# Shaping a minibinder against carbonic anhydrase

Carbonic anhydrase is an enzyme that interconverts carbon dioxide and bicarbonate. The site considered here spanned helices and neighboring loops, with hydrophobic side chains lying among charged and polar ones. All structures and binding effects below were inferred by computation, not observed in experiments.

The target sequence, possibly a single domain: METRATCLNCMDGRVQLPVIHWIKENYHVDFVDVITEAGMDSVLAGQEDISEILRSIKVSVNINKSTRLFVVGHFDCRGNPVEEDAHRQQIIAAVKRLKPLWPAQQVAGLWVNKTWAVEVVA

The starting binder, 65 residues long: MKLLIVFLFVKDKDKPIPLLLELISKKSFTPEEKEKYKKKLEKIAKEEMKKYPGDKYYEIKEIDQ

Backbone model:
């Protein structure tokens, strides 16, 4: 049985493999569906209309049967050039925003720090 | 933004598992728009329910985002 996670990440190419590898290793999923925006954490935390992102999550959950959602922010994010504490709060807010829409899924927040290591935030 | 959402509930063991089946996003809904969209969402849910044997039902919710 193939297992899936959904990763809501910044489009930055530097962060893709570190996060995908971390998710696969720590949750033993076979595939990670990736949905990107420039500064995804800021978009999910603050953008009024996120309906197209929600539709992409719907495909990952309903068709690919993803059981876990991850929201990712990262160090040196050019689409969201704020300090780490602000990133962490946006990630927390984004997780909170998604949970009532997918109550059957586990929803977590990840921070990629300056050494490109993944930390769990929420 | 306001989301008008239809959840499909299918029985898994002893509790129903919600599936977000479809959503409509607007800044606000007039009463006429809300009624129109609820009927659209109901039609979608009833069609999707044909794919699931056993106990199932749907609910339509409005969520502030």
């Amino acid at each position: 049985m193939e297992t899936r996670a959904t990763c809501l990440n910044c489009m930055d190419g530097r962060v893709q493999l570190p996060v995908i590898h971390w998710i696969k290793e720590n949750y033993h999923v076979d595939f990670v569906d990736v949905i990107t925006e420039a500064g995804m954490d800021s978009v999910l935390a603050g953008q009024e209309d996120i309906s197209e992102i929600l539709r992409s999550i719907k495909v990952s959950v309903n068709i690919n049967k993803s059981t876990r959602l991850f929201v990712v922010g990262h160090f040196d994010c050019r689409g969201n050039p704020v300090e780490e504490d602000a990133h962490r709060q946006q990630i927390i807010a984004a997780v909170k925003r998604l949970k009532p829409l997918w109550p059957a899924q586990q929803v977590a927040g990840l921070w990629v720090n300056k050494t490109w290591a993944v930390e769990v935030v929420a | 933004m306001k989301l008008l959402i239809v959840f499909l509930f299918v029985k898994d063991k002893d509790k129903p598992i919600p599936l977000l089946l479809e959503l409509i996003s607007k800044k606000s809904f007039t009463p006429e728009e809300k009624e129109k969209y609820k009927k659209k969402l109901e039609k979608i849910a009833k069609e999707e329910m044909k794919k699931y044997p056993g106990d199932k039902y749907y609910e339509i919710k409005e969520i502030d985002q």

In the starting model, the binder's first strand laid Met1 against target Glu48 and Asp49, Leu3 against target Leu54 and Leu101, and Phe7 against the same Leu101. On its second strand, Leu20 rested on target Lys58, Leu101 and Trp102, Glu22 formed salt bridges with target Arg55 and Lys58, and Leu23 met target Leu54. Lys27, in a binder loop, paired with target Glu48, while Gln65 on the third strand reached target Arg97.

## The strands and the adjoining loop

The first variant combined I5E, L19F and L20A, and was expected to reduce affinity sharply. The binder settled into a different pose, with its Glu5 paired with target Arg97, its Phe19 against target Gln89, Gln90 and Ala93, and its Ala20 beside target Ala45 and Arg97. Shrinking the leucine while adding a charge near a hydrophobic surface may have undermined the original arrangement.

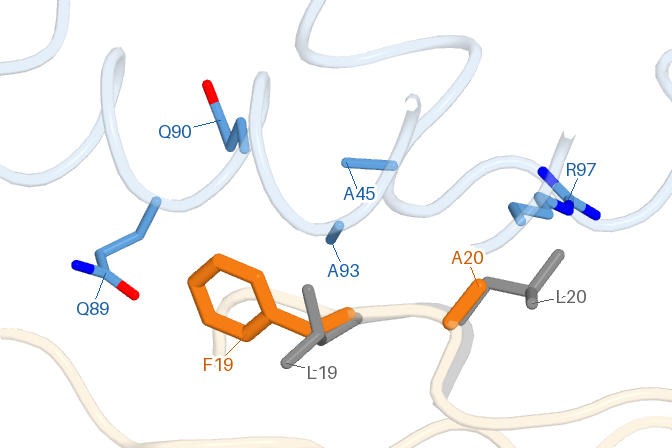
L20A and L19F near target Ala45, Gln89, Gln90, Ala93 and Arg97, with the old binder laid onto the new pose, old side chains gray, new ones orange and target residues blue. Here and below, any dashes link polar atoms that lie close in one sampled model; the discussion ignores those that don't recur across predictions.

P16E with K27L was predicted to reduce affinity. Binder position 16 made no lasting contact before or after, while Leu27 could only lean on target Glu48, where lysine had formed a salt bridge. Binder Ser25 gained a hydrogen bond to target Ser51. Losing either the charge pair or proline's rigidity could have mattered, but the variant did not separate them.

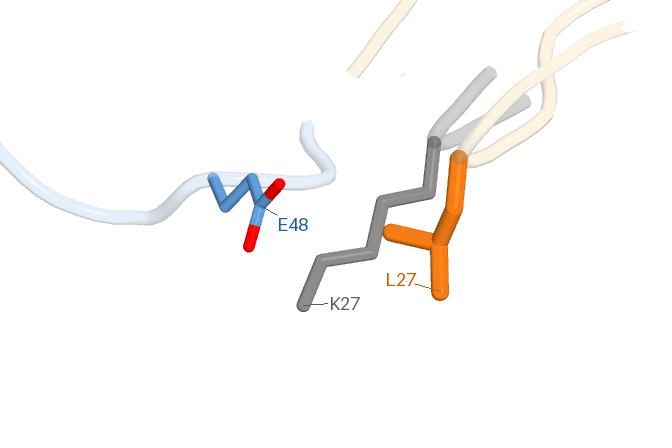
K27L beside target Glu48.

Together, L3V, L23F and Q65I were expected to enhance affinity. Binder Phe23 lay against target Arg55 as well as Leu54, and kept the backbone hydrogen bond to Arg55. The binder's smaller Val3 withdrew from target Leu54, and its Ile65 held target Arg97 through a backbone hydrogen bond alone. Binder Ile5, Phe7 and Ser25 gained contacts with target Leu101, Pro103 and Ser51, respectively. Shifting bulk between strands may have improved the fit. This became the running best, and all three mutations were carried forward.

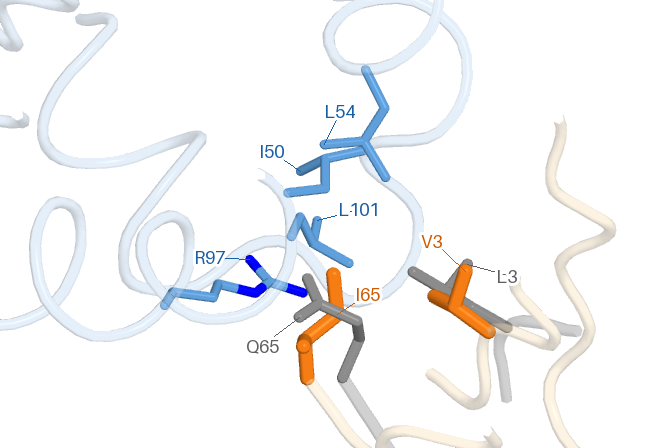
Q65I and L3V with target Ile50, Leu54, Arg97 and Leu101.

## The second strand along the target helix

L20F, L21F and E22R were expected to reduce affinity greatly. The binder could not be placed reliably, leaving its new contacts unknown. Its Glu22 had faced the positive target residues Arg55 and Lys58, so repulsion of the incoming arginine was a plausible cause, though the added rings may have contributed.

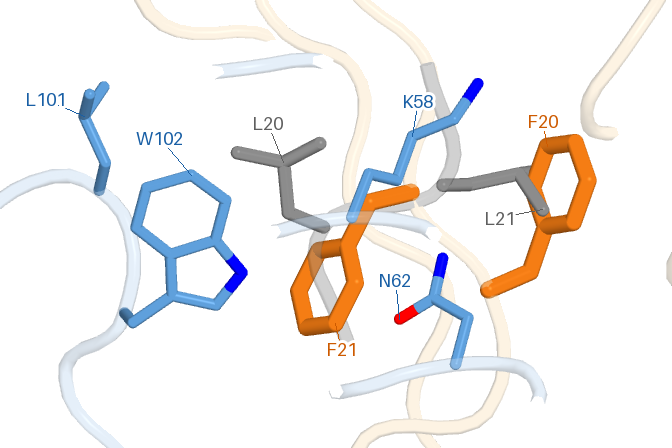
L21F and L20F, laid onto the earlier design's pose, near target Lys58, Asn62, Leu101 and Trp102.

A large reduction in predicted affinity also followed L20H, E22W and I65A. No dependable pose emerged. The binder had given up both its leucine against target Leu101 and Trp102 and its negative charge beside the helix, and either loss might have been costly.

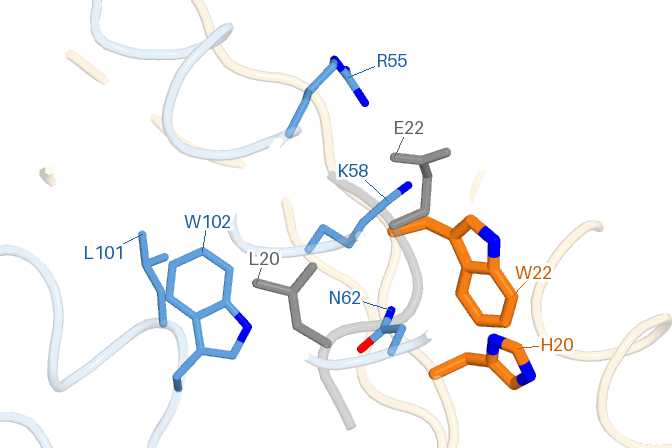
L20H and E22W, laid onto the earlier design's pose, with target Arg55, Lys58, Asn62, Leu101 and Trp102.

The combination of L21Y, E22L and F23M was expected to reduce affinity substantially. Binder Tyr21 and Leu22 found no stable partners, and Met23 only grazed target Leu54. The salt bridges from position 22 vanished, as did binder Leu20's backbone hydrogen bond to target Asn62. A new contact between binder Ile63 and target Leu101 apparently did little to offset a loosened second strand.

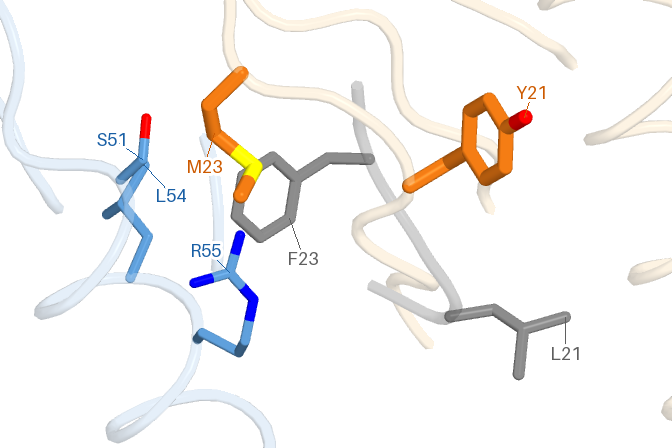
L21Y and F23M near target Ser51, Leu54 and Arg55, with the old binder laid onto the new pose.

## The chain ends and the surface around target Leu54

For M1N with F23Y, the prediction was greatly reduced affinity. Binder Met1 had stretched across target Glu48, Asp49, Ile50 and Ser51, whereas asparagine reached only Glu48. Binder Tyr23 hydrogen-bonded to the target backbone at Ser51 and Arg55, but binder Ser25 lost its bond to Ser51. Polar groups must shed water to enter an interface, so the new bonds may not have repaid that cost and the lost packing.

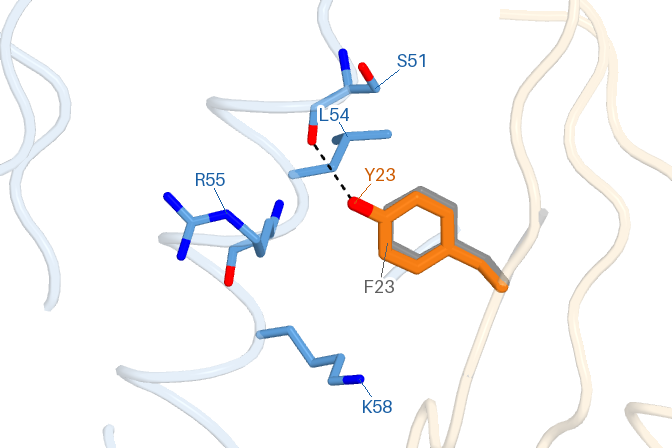
F23Y among target Ser51, Leu54, Arg55 and Lys58.

M1Y, V3Y, F7I and I63L were expected to reduce affinity steeply. Binder Tyr3 reached target Leu54, but the binder's Tyr1 no longer covered target Ile50 and Ser51, and its Ile7 lost phenylalanine's hold on target Leu101 and Pro103. Binder Leu63 merely brushed target Pro100 and Leu101. The first strand seemed to fit less well despite its added bulk.

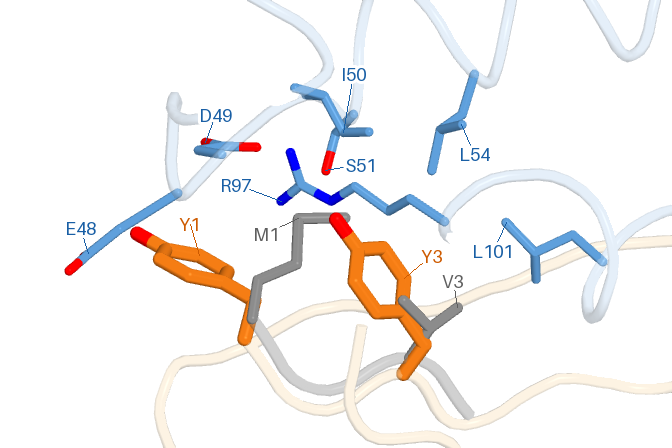
M1Y and V3Y with target Glu48 through Ser51, Leu54, Arg97 and Leu101.

With M1Q, E22V, F23V and I65T, modelled affinity was again much reduced. The binder's placement was too uncertain to interpret. Removing its acid at position 22 and its ring at 23 offered a likely explanation, although the changed chain ends could have shared the blame.

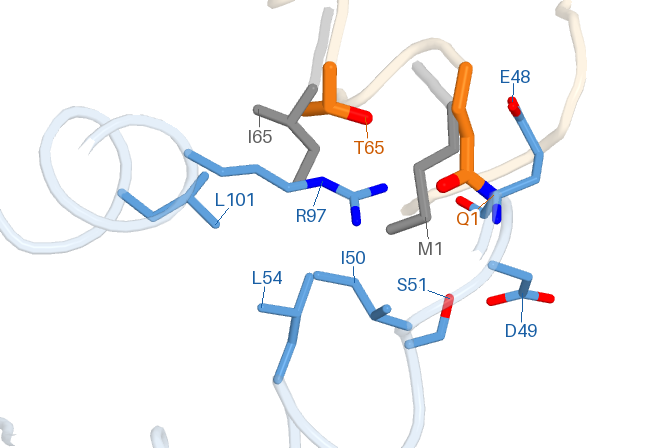
M1Q and I65T, laid onto the earlier design's pose, near target Glu48 through Ser51, Leu54, Arg97 and Leu101.

E22D and F23P were expected to reduce affinity by a wide margin. Binder Asp22 scarcely reached target Arg55 and Lys58. Binder Pro23 still touched target Leu54 and Arg55, but the backbone hydrogen bond was gone, and binder Phe7 and Leu20 came away from target Leu101. Proline lacks a backbone NH and fits strands poorly, so it may have disturbed its neighbors too.

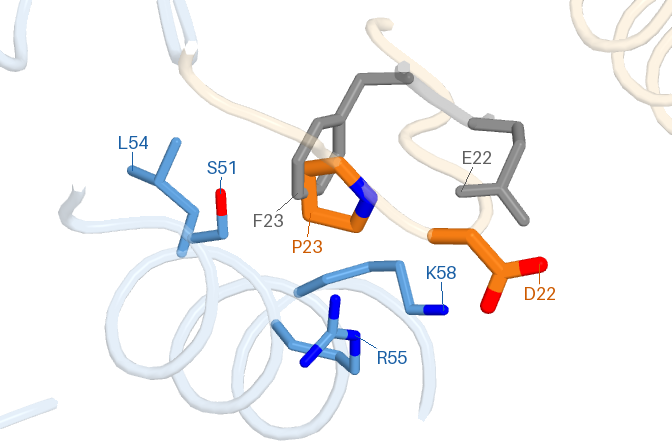
F23P and E22D beside target Ser51, Leu54, Arg55 and Lys58.

L19M and I65P were expected to leave affinity about unchanged. Binder Met19 rested on target Asn62 as leucine had, and binder Pro65 kept the backbone hydrogen bond to target Arg97, although binder Ser25 lost its bond to target Ser51. Proline was probably easier to accommodate at the end of the chain. Neither mutation was carried forward.

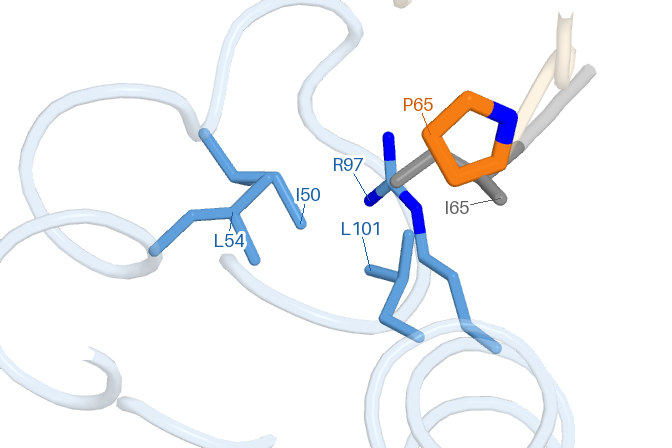
I65P with target Ile50, Leu54, Arg97 and Leu101.

A variant carrying L21F, E22P, F23Y and I65L was predicted to reduce affinity severely. It yielded no trustworthy pose. Proline at binder position 22 removed the partner of target Arg55 and Lys58 and may also have distorted the strand, but its effect was not isolated.

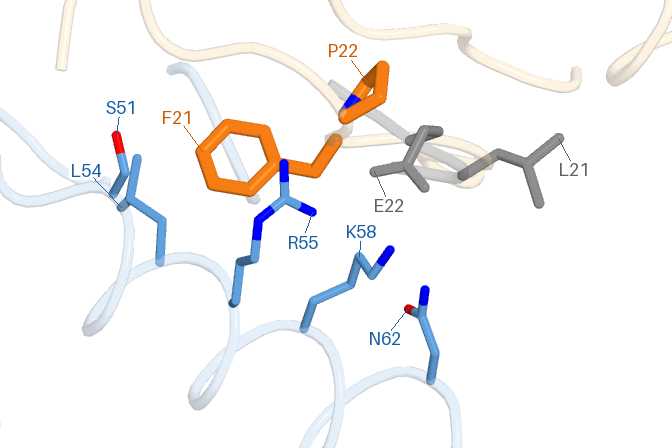
L21F and E22P, laid onto the earlier design's pose, near target Ser51, Leu54, Arg55, Lys58 and Asn62.

M1W, L20V and E22Q were likewise expected to reduce affinity greatly. Where this binder would sit remained unresolved. Glutamine resembles glutamate in shape but is neutral, so the result was consistent with a need for charge at binder position 22. The bulkier Trp1 and shorter Val20 on the binder were also possible causes.

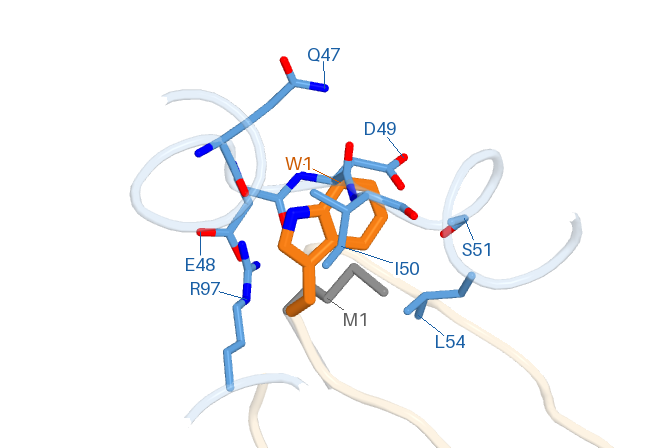
M1W, laid onto the earlier design's pose, beside target Gln47 through Ser51, Leu54 and Arg97.

## The target loops on either side

L20N together with K27L was expected to enhance affinity. Binder Asn20 stayed against target Trp102 and kept the backbone hydrogen bond to target Asn62, while trading leucine's other packing for a hydrogen bond to the backbone of target Leu101. Binder Leu27 lay against target Glu48 and Asp49, where lysine had by then been making only slight contact with Glu48.

Nearby, binder Leu21 gained a backbone hydrogen bond to target Asn62 and binder Phe23 reached target Trp102, though binder Phe7 left target Leu101. Because K27L had earlier appeared in a variant with reduced predicted affinity, the small amide seemed the likelier contributor, but the backgrounds differed. Both mutations entered the new running best.

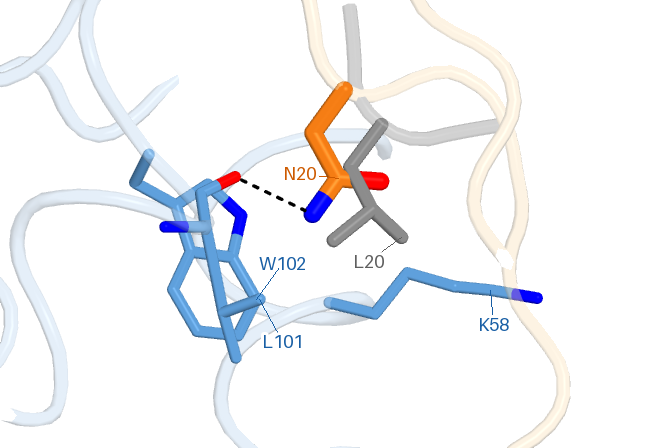
L20N with target Lys58, Leu101 and Trp102.

F7Y, E22R and F23A brought a large reduction in expected affinity. No reliable complex was obtained. In the earlier pose, binder Arg22 would have faced the like charge of target Lys58, and binder Ala23 could hardly have replaced a ring spanning target Leu54, Lys58 and Trp102.

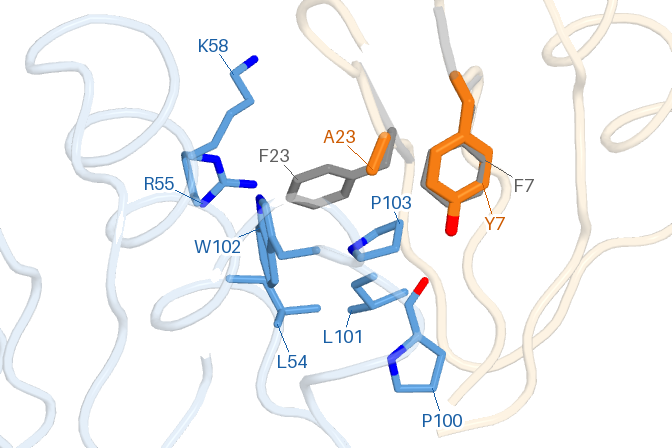
F23A and F7Y, laid onto the earlier design's pose, near target Leu54, Arg55, Lys58 and Pro100 through Pro103.

M1R, F7V and N20R were predicted to reduce affinity sharply. This pose was also uncertain. The mutations replaced the binder's methionine along target Asp49 to Ser51, its ring on target Pro103 and its amide beside target Leu101. Long, charged arginines and a short valine may have been poor substitutes.

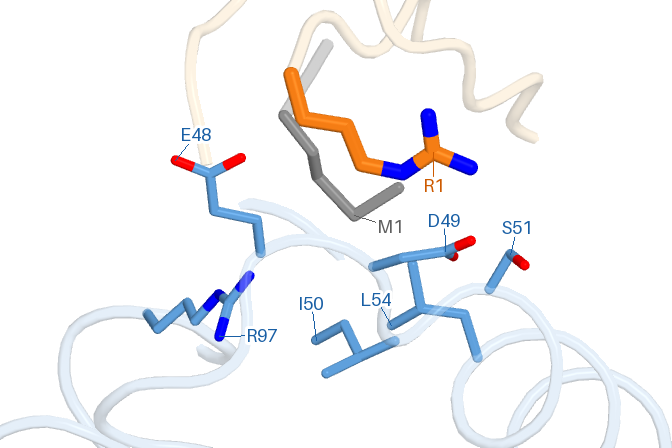
M1R near target Glu48 through Ser51, Leu54 and Arg97.

The set P18Q, L19Y, E22D and S25A was expected to enhance affinity. Binder Gln18 remained on target Pro103 and formed a backbone-to-backbone hydrogen bond with target Ala104, perhaps because replacing proline freed the backbone. Binder Tyr19 also settled against that alanine. Binder Asp22 kept the salt bridge to target Lys58, suggesting that the shorter acid could serve when its neighbor was phenylalanine rather than proline.

In exchange, binder Ala25 could not make serine's hydrogen bond to target Ser51, and binder Asn20 lost its backbone bond to target Asn62. No single mutation could be credited, and all four passed into the running best.

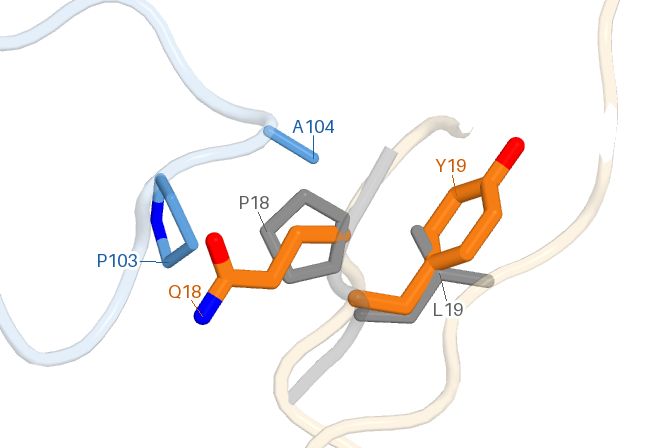
P18Q and L19Y beside target Pro103 and Ala104.

V3Y, Q18I, N20V and I63V were expected to reduce affinity greatly. Binder Tyr3 made hydrogen bonds along target Asp49 to Ser51, but binder Met1 lost its packing on target Ile50 and Ser51, possibly crowded out. The binder's Ile18 and Val20 lacked the earlier bonds to the target backbone at Ala104 and Leu101, its Phe7 left target Pro103, and its Val63 made no lasting contact. Gains at one loop apparently failed to cover losses at the other.

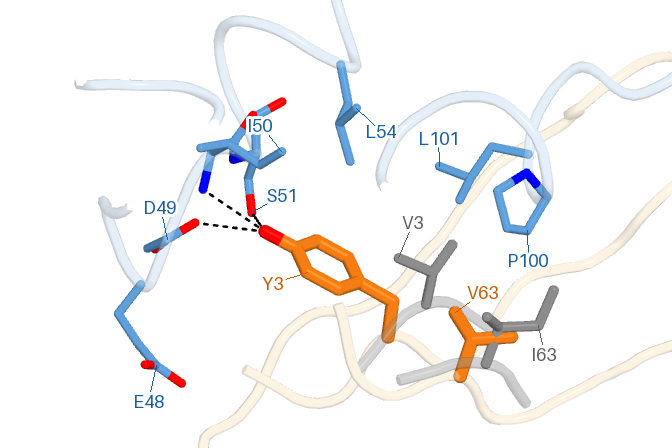
V3Y and I63V with target Glu48 through Ser51, Leu54, Pro100 and Leu101.

## The whole interface

The best design overall carried L3V, P18Q, L19Y, L20N, E22D, L23F, S25A, K27L and Q65I. Together these were expected to enhance affinity greatly over the start, and the interface was modelled with confidence.

Its sequence: MKVLIVFLFVKDKDKPIQYNLDFIAKLSFTPEEKEKYKKKLEKIAKEEMKKYPGDKYYEIKEIDI

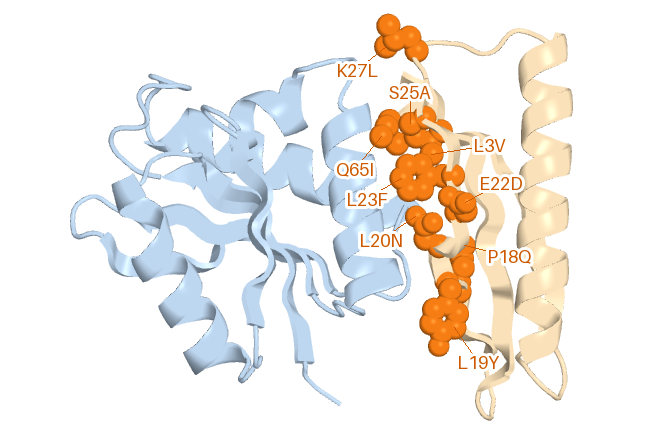
The whole final complex, with the target pale blue, the binder pale orange and side chains that differ from the start as orange spheres.

The predictions favored a binder whose second strand carried much of the interface. That meant an acid, Glu or Asp, at position 22 facing target Lys58, and phenylalanine at 23 against target Leu54, Lys58 and Trp102. At binder position 20, leucine served through packing, while the best design used asparagine to bond to the backbone of target Leu101. Backbone hydrogen bonds from binder Gln18 and Leu21 to target Ala104 and Asn62, respectively, further secured the strand.

Around it, the predictions favored hydrophobic binder side chains: Met1 along target Asp49 to Ser51, compact Val3 and Ile5 on target Leu101, Phe7 on target Pro103, and Ile65 on target Ile50 and Leu101.

They disfavored variants that removed the acid at binder position 22, replaced Phe23, Met1 or Phe7, put tyrosine at 3, or placed alanine, valine, phenylalanine, histidine or arginine at 20. Every variant combined mutations, so these remained patterns rather than isolated effects. Across them, new hydrogen bonds alone did not ensure higher predicted affinity, and the favored designs kept both the charge pair and the packing around it.